User: The target is a DUF4019 domain-containing protein from Sphingomonas.

Target sequence: MFSNLIVAVSALVVADPSNVAVEAAAGEWVALVDQQKWADSWSEAGALFRSQITSVQWAAAVQPVRTPLGVVHSRKLQKVTPTKSLPGAPDGDYRIVEFRTAFANKADAFETVILAREASGWAVNGYFVR

Starting nanobody: QVQLQESGGGLVQAGGSLRLSCAASGTDFEIIMMGWYRQAPGKERELVAGITDDVPKTYADSVKGRFTISRDNAKNTVYLQMNSLKPEDTAVYYCAVMVSNDDEDQPYETYWGQGTQVTVSS

In silico complex, binder last:
């Protein structure tokens, strides 16, 4: 409907339609972490991730990282990097999704969500905050 | 910049042992993911063992119970202890690490070693 906006958005969107799906998958998943739904964030992660860590281990790992940061004020996609190799994981099809995020208790943070291509779609394989 | 130095490969008889080392050097980095991979001629590279900040140690099925991955954070070094070696373990072994650093433009970087040959004779 927005021809002029579509032209401007087409300059941005033409870059890679798969990045839209990747960003959506990462954002939907990290929203579970934002809500402190540790068990849900594990069950909604990829099969590879779930085979490598239990739900209890994941909660114990992610809670001390996220709880001190407080609520999210803003999250902004910064970069999506495709890679076929990820140290410690099998070779495959991965996307490293980087966000610049402002938390209540850390105004200038970076989040990284690692996605693996699975038969069902893009699935979370890792998460880091710095 | 981070540099990797692999060592510990060589020729060994079946049933023997080797210990591979991968030392990372540089400034202002922290290793967050690491793994040992191997590639035999004409075959695809495969994960042998991995360790990350998020997950406990992972092993390929073919090496479980025989190989052990470990790390020494004080030395920024990752090891692969290989016991009960078989001719099928013959390959070039590669260390790979992902580091975090303070660079806002490239906060995560992956480095690969040059590879070290392991040859297991029968």

Model: Every structure and binding outcome here comes from a computed prediction, not a measurement.

User: Numbering each chain sequentially, what happens on changing the binder's aspartate 54 to leucine and tyrosine 108 to leucine?

Model: Predicted binding is stronger, making this the current lead. In CDR2, position 54 trades a hydrogen bond to the target's Tyr127 backbone and contact with Phe128 for packing against Trp58 and Ala61, nonpolar partners that suit leucine. In CDR3, Leu108 keeps target Thr112 and adds Glu98, Phe128 and Arg130. Either replacement could be responsible.

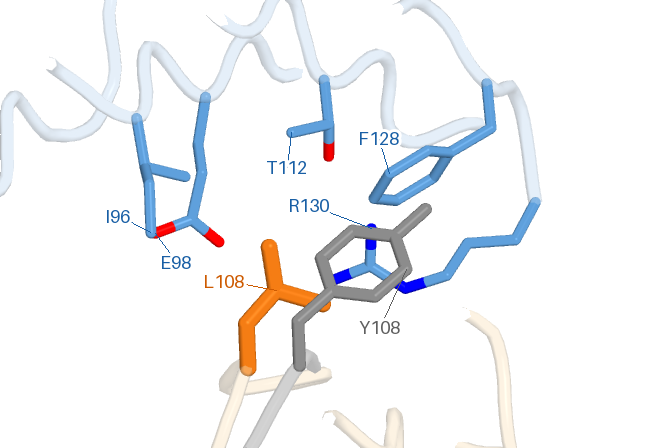
Tyrosine 108 (gray) to leucine (orange), with target Glu98, Thr112, Phe128 and Arg130 in blue. Here and below, any dashes link polar atoms that lie close in one sampled model; the description keeps to bonds found in a majority of the models.

User: What about methionine 33 to asparagine with glutamine 106 to glycine?

Model: The modelled interaction gets weaker. CDR1 position 33 keeps target Pro87 but loses Leu86, which probably prefers a longer, nonpolar partner. Gly106 gains a backbone hydrogen bond to target Arg130, apparently too little to compensate.

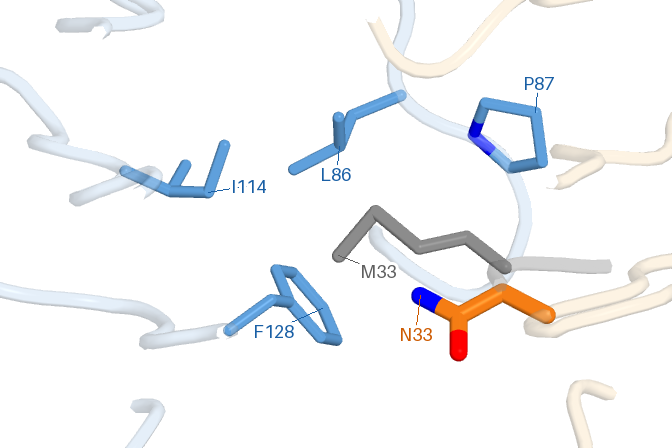
Methionine 33 to asparagine, beside target Leu86 and Pro87.

User: Lysine 57 to threonine and serine 100 to glutamine?

Model: These are expected to hurt. Neither residue at 57 steadily touches the target, and both at 100 meet its Arg130. Binder Met98 gains target Leu86 while binder Leu108 loses Phe128, so the cost may be indirect.

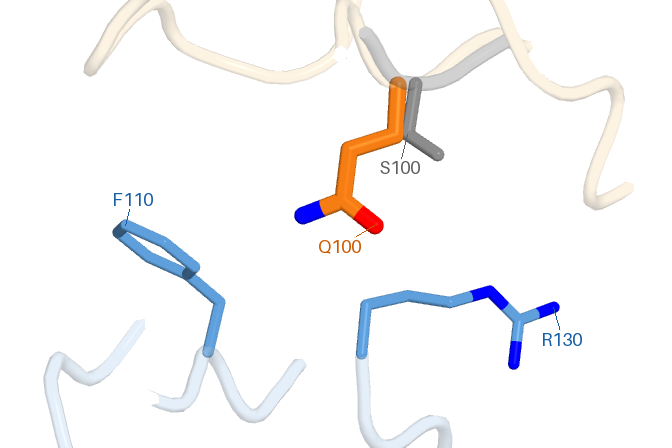
Serine 100 to glutamine, with target Phe110 and Arg130.

User: Aspartate 103 to asparagine and leucine 108 to phenylalanine?

Model: The predicted effect is negative. Position 103 has no stable contact either way. Phe108 retains target Glu98 and Thr112 but loses Phe128 and Arg130, suggesting a flat ring fits less well than leucine.

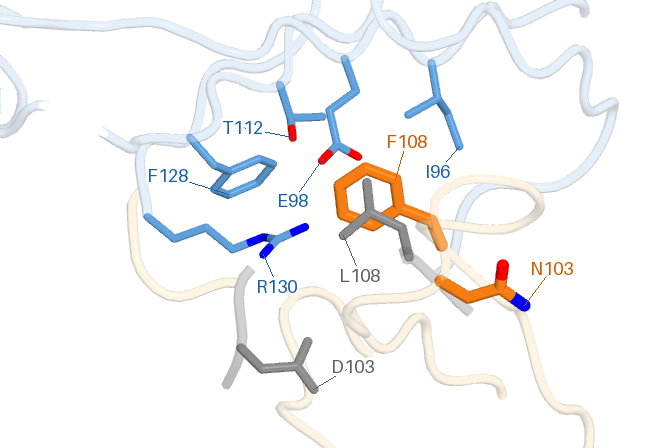
Leucine 108 to phenylalanine and aspartate 103 to asparagine, with target Glu98, Thr112 and Phe128.

User: How about threonine 58 to alanine and serine 100 to arginine?

Model: Predicted binding is much weaker. Shortening CDR2 position 58 nearly removes its contact with target Gln52, while the new arginine puts positive charge beside target Arg130. Lost packing and repulsion plausibly both contribute.

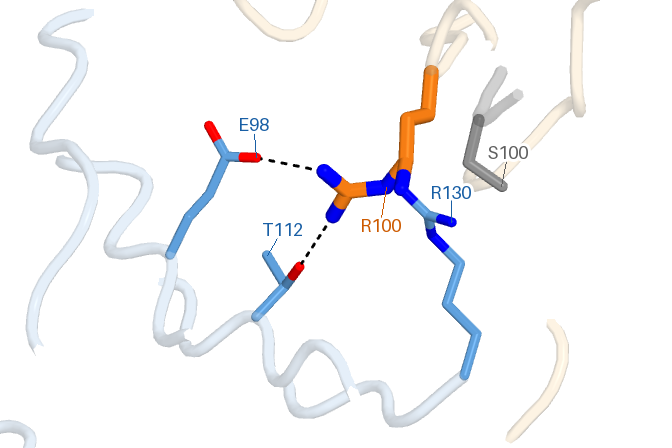
Serine 100 to arginine, with target Glu98, Thr112 and Arg130.

User: Glutamate 30 to serine, methionine 34 to alanine, aspartate 53 to leucine and methionine 98 to phenylalanine?

Model: This variant is computed to be unfavorable. Position 30 remains without a steady partner, Ala34 forms a backbone hydrogen bond with target Gly88, Leu53 settles against target Phe128, and Phe98 reaches target Ile96 as well as Pro87. These gains leave the decline unexplained.

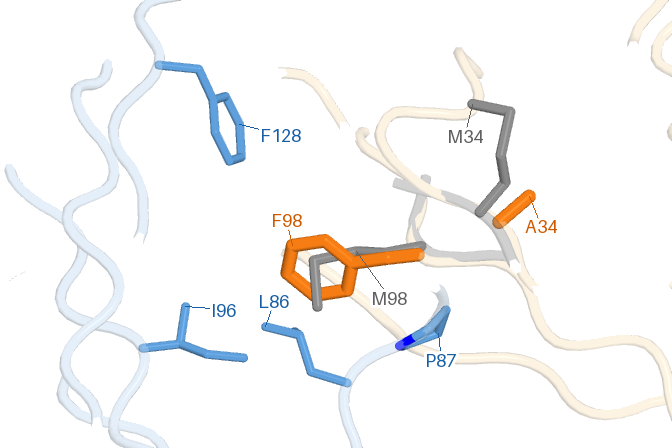
Methionine 98 to phenylalanine and methionine 34 to alanine, with target Pro87 and Ile96.

User: Isoleucine 32 to lysine and glutamate 104 to threonine?

Model: Predicted binding is essentially unchanged, so the current lead stays. Lys32 rests against target Phe128 as isoleucine does, presumably through its hydrocarbon stem. Thr104 removes a negative charge near target Asp108, with no evident net benefit.

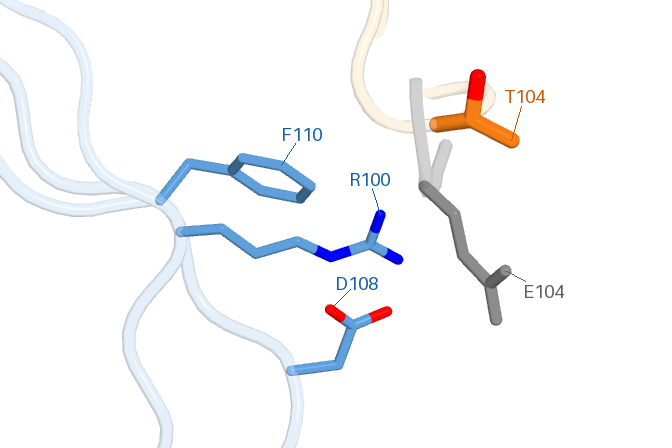
Glutamate 104 to threonine, with target Arg100, Asp108 and Phe110.

User: Alanine 96 to isoleucine and methionine 98 to phenylalanine?

Model: The predicted effect is strongly negative. Both original CDR3 residues lie against target Pro87. Extra bulk may crowd it, but the variant cannot be reliably placed on the target, so its contacts are unknown.

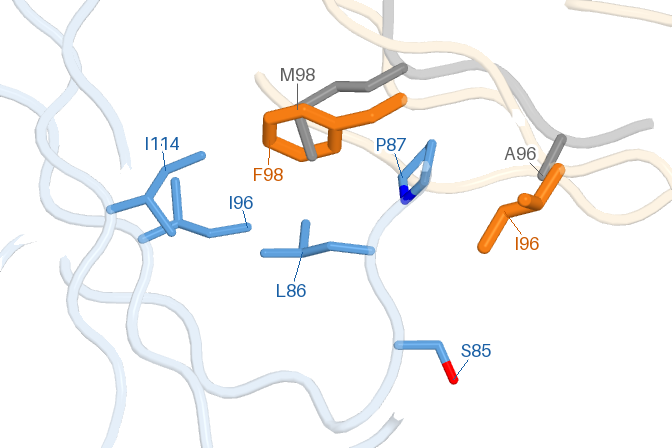
Alanine 96 to isoleucine and methionine 98 to phenylalanine, with target Leu86 and Pro87.

User: And methionine 98 to tyrosine with aspartate 103 to phenylalanine?

Model: The modelled interaction gets far weaker. Tyr98 keeps target Pro87 and adds Ile96, while position 103 still lacks a steady partner. The contacts offer no clear cause, although flexible methionine may fit better than a ring.

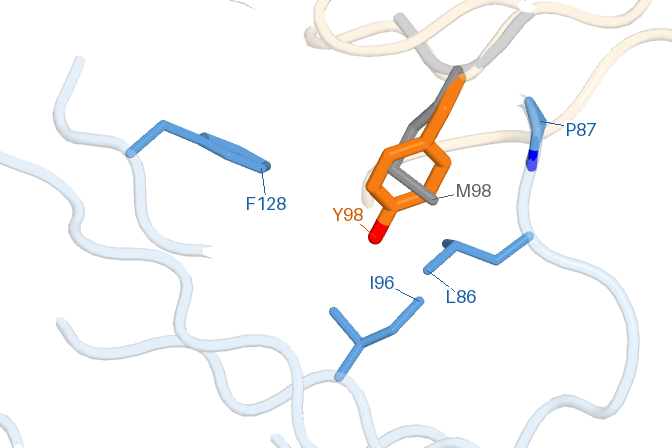
Methionine 98 to tyrosine, beside target Pro87 and Ile96.

User: Alanine 96 to valine and leucine 108 to isoleucine?

Model: This pair is expected to hurt considerably. Val96 still meets target Pro87, but binder Thr110 loses that proline and binder Tyr37 loses its hydrogen bond to target Gly88. Ile108 shifts toward target Ile96 and Glu98, leaving Thr112, Phe128 and Arg130. Branching near the backbone may disturb both sites.

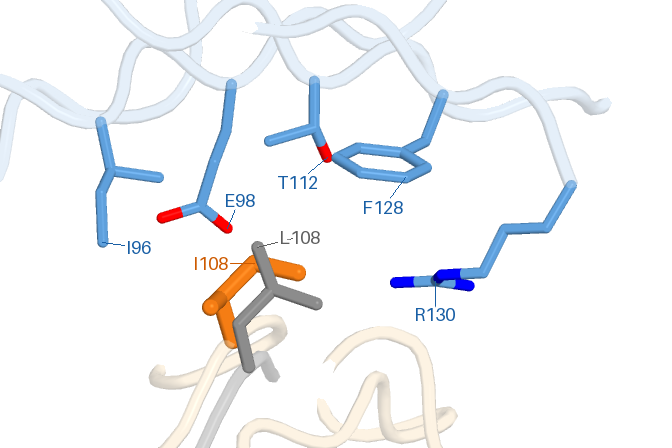
Leucine 108 to isoleucine, with target Ile96, Glu98 and Thr112.

User: Threonine 52 to isoleucine, proline 56 to glycine, serine 100 to glutamine and asparagine 101 to phenylalanine?

Model: Predicted binding is stronger, and all four enter the current lead. Ile52 loosens contact with target Gly88 and brushes Phe128, while Gly56 gives up proline's packing against target Gln52 and Ile53. Gln100 keeps target Arg130, which Phe101 now grazes. Binder Leu54 moves from target Trp58 to Val65, and binder Met34 gains a backbone hydrogen bond to target Gly88. Glycine may let CDR2 resettle, but no replacement is isolated.

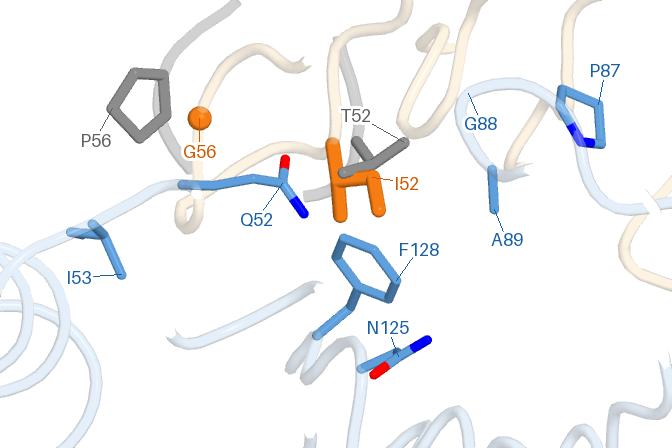
Threonine 52 to isoleucine and proline 56 to glycine, with target Gln52, Gly88 and Phe128.

User: Glycine 50 to alanine and threonine 58 to serine?

Model: These are computed to be highly unfavorable. Ala50 presses on target Gly88, which glycine only skims, and binder Met34 loses its hydrogen bond there, suggesting crowding. Ser58, lacking threonine's methyl group, loses target Leu48 and most contact with Gln52.

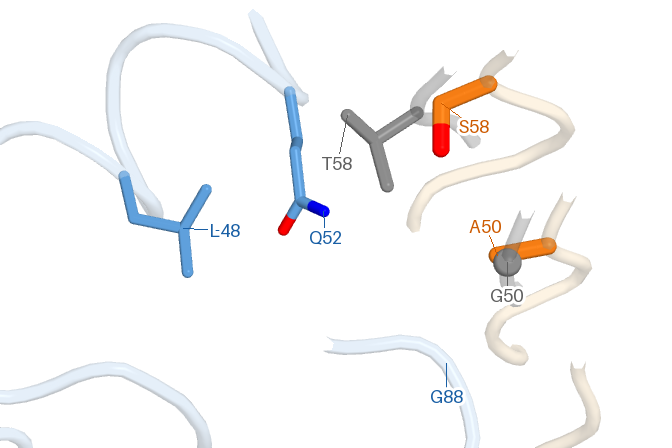
Glycine 50 to alanine and threonine 58 to serine, with target Leu48, Gln52 and Gly88.

User: What of leucine 54 to isoleucine and glutamate 104 to asparagine?

Model: Predicted binding is weaker. Ile54 exchanges target Val65 for Trp58 and Ala61. Asn104 keeps target Phe110 and removes the like charge near target Asp108. That relief should be harmless, so side-chain shape at 54 seems the likelier cause.

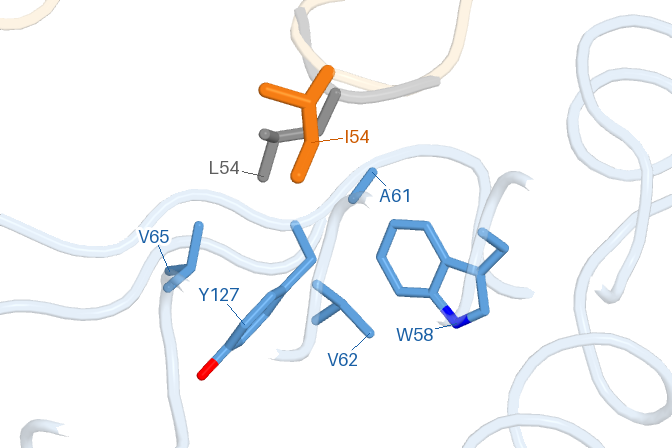
Leucine 54 to isoleucine, with target Trp58, Ala61 and Val65.

User: Isoleucine 32 to lysine and glutamine 106 to glycine?

Model: The modelled interaction gets stronger, and this becomes the current lead. Lys32 keeps target Phe128, while Gly106 lightly touches target Glu98, Phe110 and Arg130, where glutamine has no steady contact. Binder Ile52 and Met98 now also pack against Phe128, the backbone of binder Gly56 bonds to target Gln52, and binder Glu104 leaves target Asp108. A more flexible CDR3 may permit this. Both replacements appear in earlier variants that bring no gain, so context seems to matter.

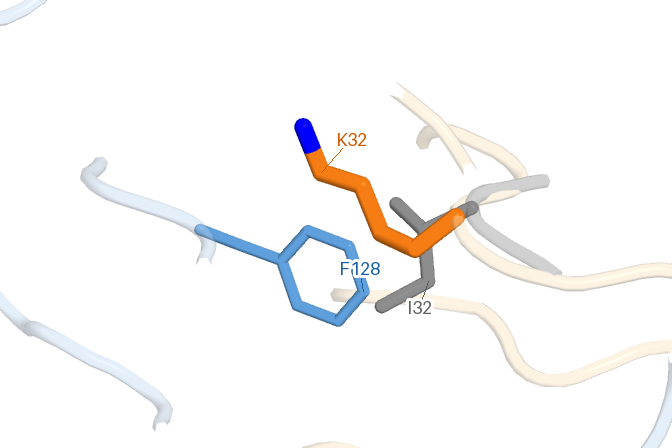
Isoleucine 32 to lysine, beside target Phe128.

User: Isoleucine 52 to leucine and alanine 96 to valine?

Model: The predicted effect is sharply negative. Position 52 moves from target Phe128 to Gly88, and neighboring CDR2 residues lose contacts with target Phe128, Gln52 and Leu48. Val96 keeps target Pro87, but its bulk may again displace the binder.

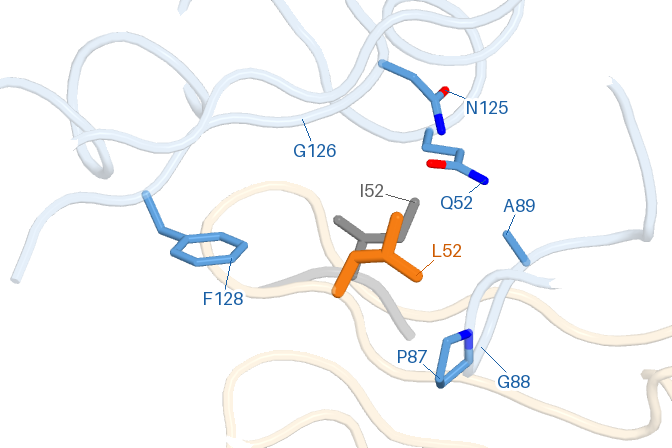
Isoleucine 52 to leucine, with target Gly88 and Phe128.

User: Aspartate 53 to methionine, glutamine 100 to tryptophan, aspartate 102 to tryptophan and glycine 106 to aspartate?

Model: Together they are expected to hurt greatly. Met53 leaves target Phe128 for Phe49, Trp58 and Gly126. Trp100 spreads from target Arg130 onto Phe128 and Val129. Position 102 loses its backbone hydrogen bond to Arg130, while Asp106 gains one. Binder Ile52, Leu54 and Val55 lose their respective contacts with target Phe128, Val65 and Phe49, suggesting the larger residues dislodge CDR2.

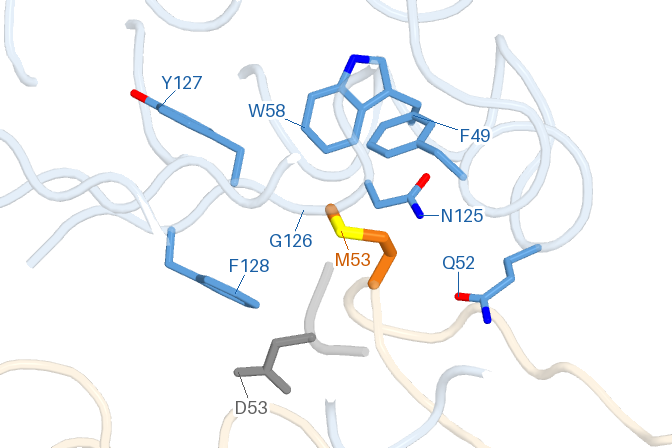
Aspartate 53 to methionine, with target Phe49, Trp58 and Phe128.

User: Glycine 50 to threonine and leucine 54 to glutamate?

Model: Predicted binding is far weaker. No dependable bound structure emerges, so only the old contacts offer clues: threonine may crowd target Gly88, and glutamate would put charge against nonpolar target Val65.

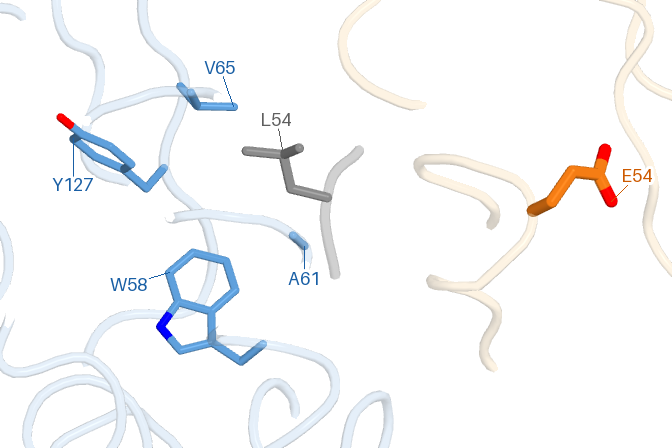
Leucine 54 to glutamate, overlaid on the earlier design's pose, with target Trp58, Ala61 and Val65.

User: Which design is best overall?

Model: It is the current lead, carrying Lys32, Ile52, Leu54, Gly56, Gln100, Phe101, Gly106 and Leu108. Its predicted binding is much stronger than the starting nanobody's, and its interface is confidently modelled.

Final sequence: QVQLQESGGGLVQAGGSLRLSCAASGTDFEIKMMGWYRQAPGKERELVAGIIDLVGKTYADSVKGRFTISRDNAKNTVYLQMNSLKPEDTAVYYCAVMVQFDDEDGPLETYWGQGTQVTVSS

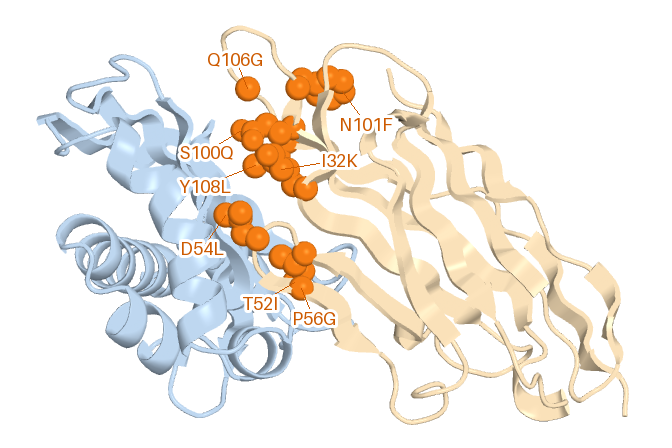
The final complex, target pale blue and binder pale orange, with changed side chains as orange spheres.

User: What does this target want from a binder?

Model: The predictions favor a close fit around the target's Leu86 to Asp91 loop. Binder Met33, Leu47, Ala96, Met98 and Thr110 supply packing, Tyr37 hydrogen-bonds to the loop's backbone, and Arg45 forms a salt bridge with its Asp91.

They also favor surrounding target Phe128 with hydrocarbon from binder Lys32, Met33, Ile52 and Met98. Elsewhere the binder does best with leucine at 54 against target Val65, threonine at 58 against target Leu48 and Gln52, and leucine at 108 against target Glu98 and Thr112. Glycines at 56 and 106 may help the loops form backbone hydrogen bonds to target Gln52 and Arg130.

In the binder, the predictions argue against enlarging Gly50 or Ala96, shortening Met33 or Thr58, aromatic rings at 98 or 108, negative charge at 54, and positive charge facing target Arg130. Every variant combines replacements, so each of these preferences remains an inference.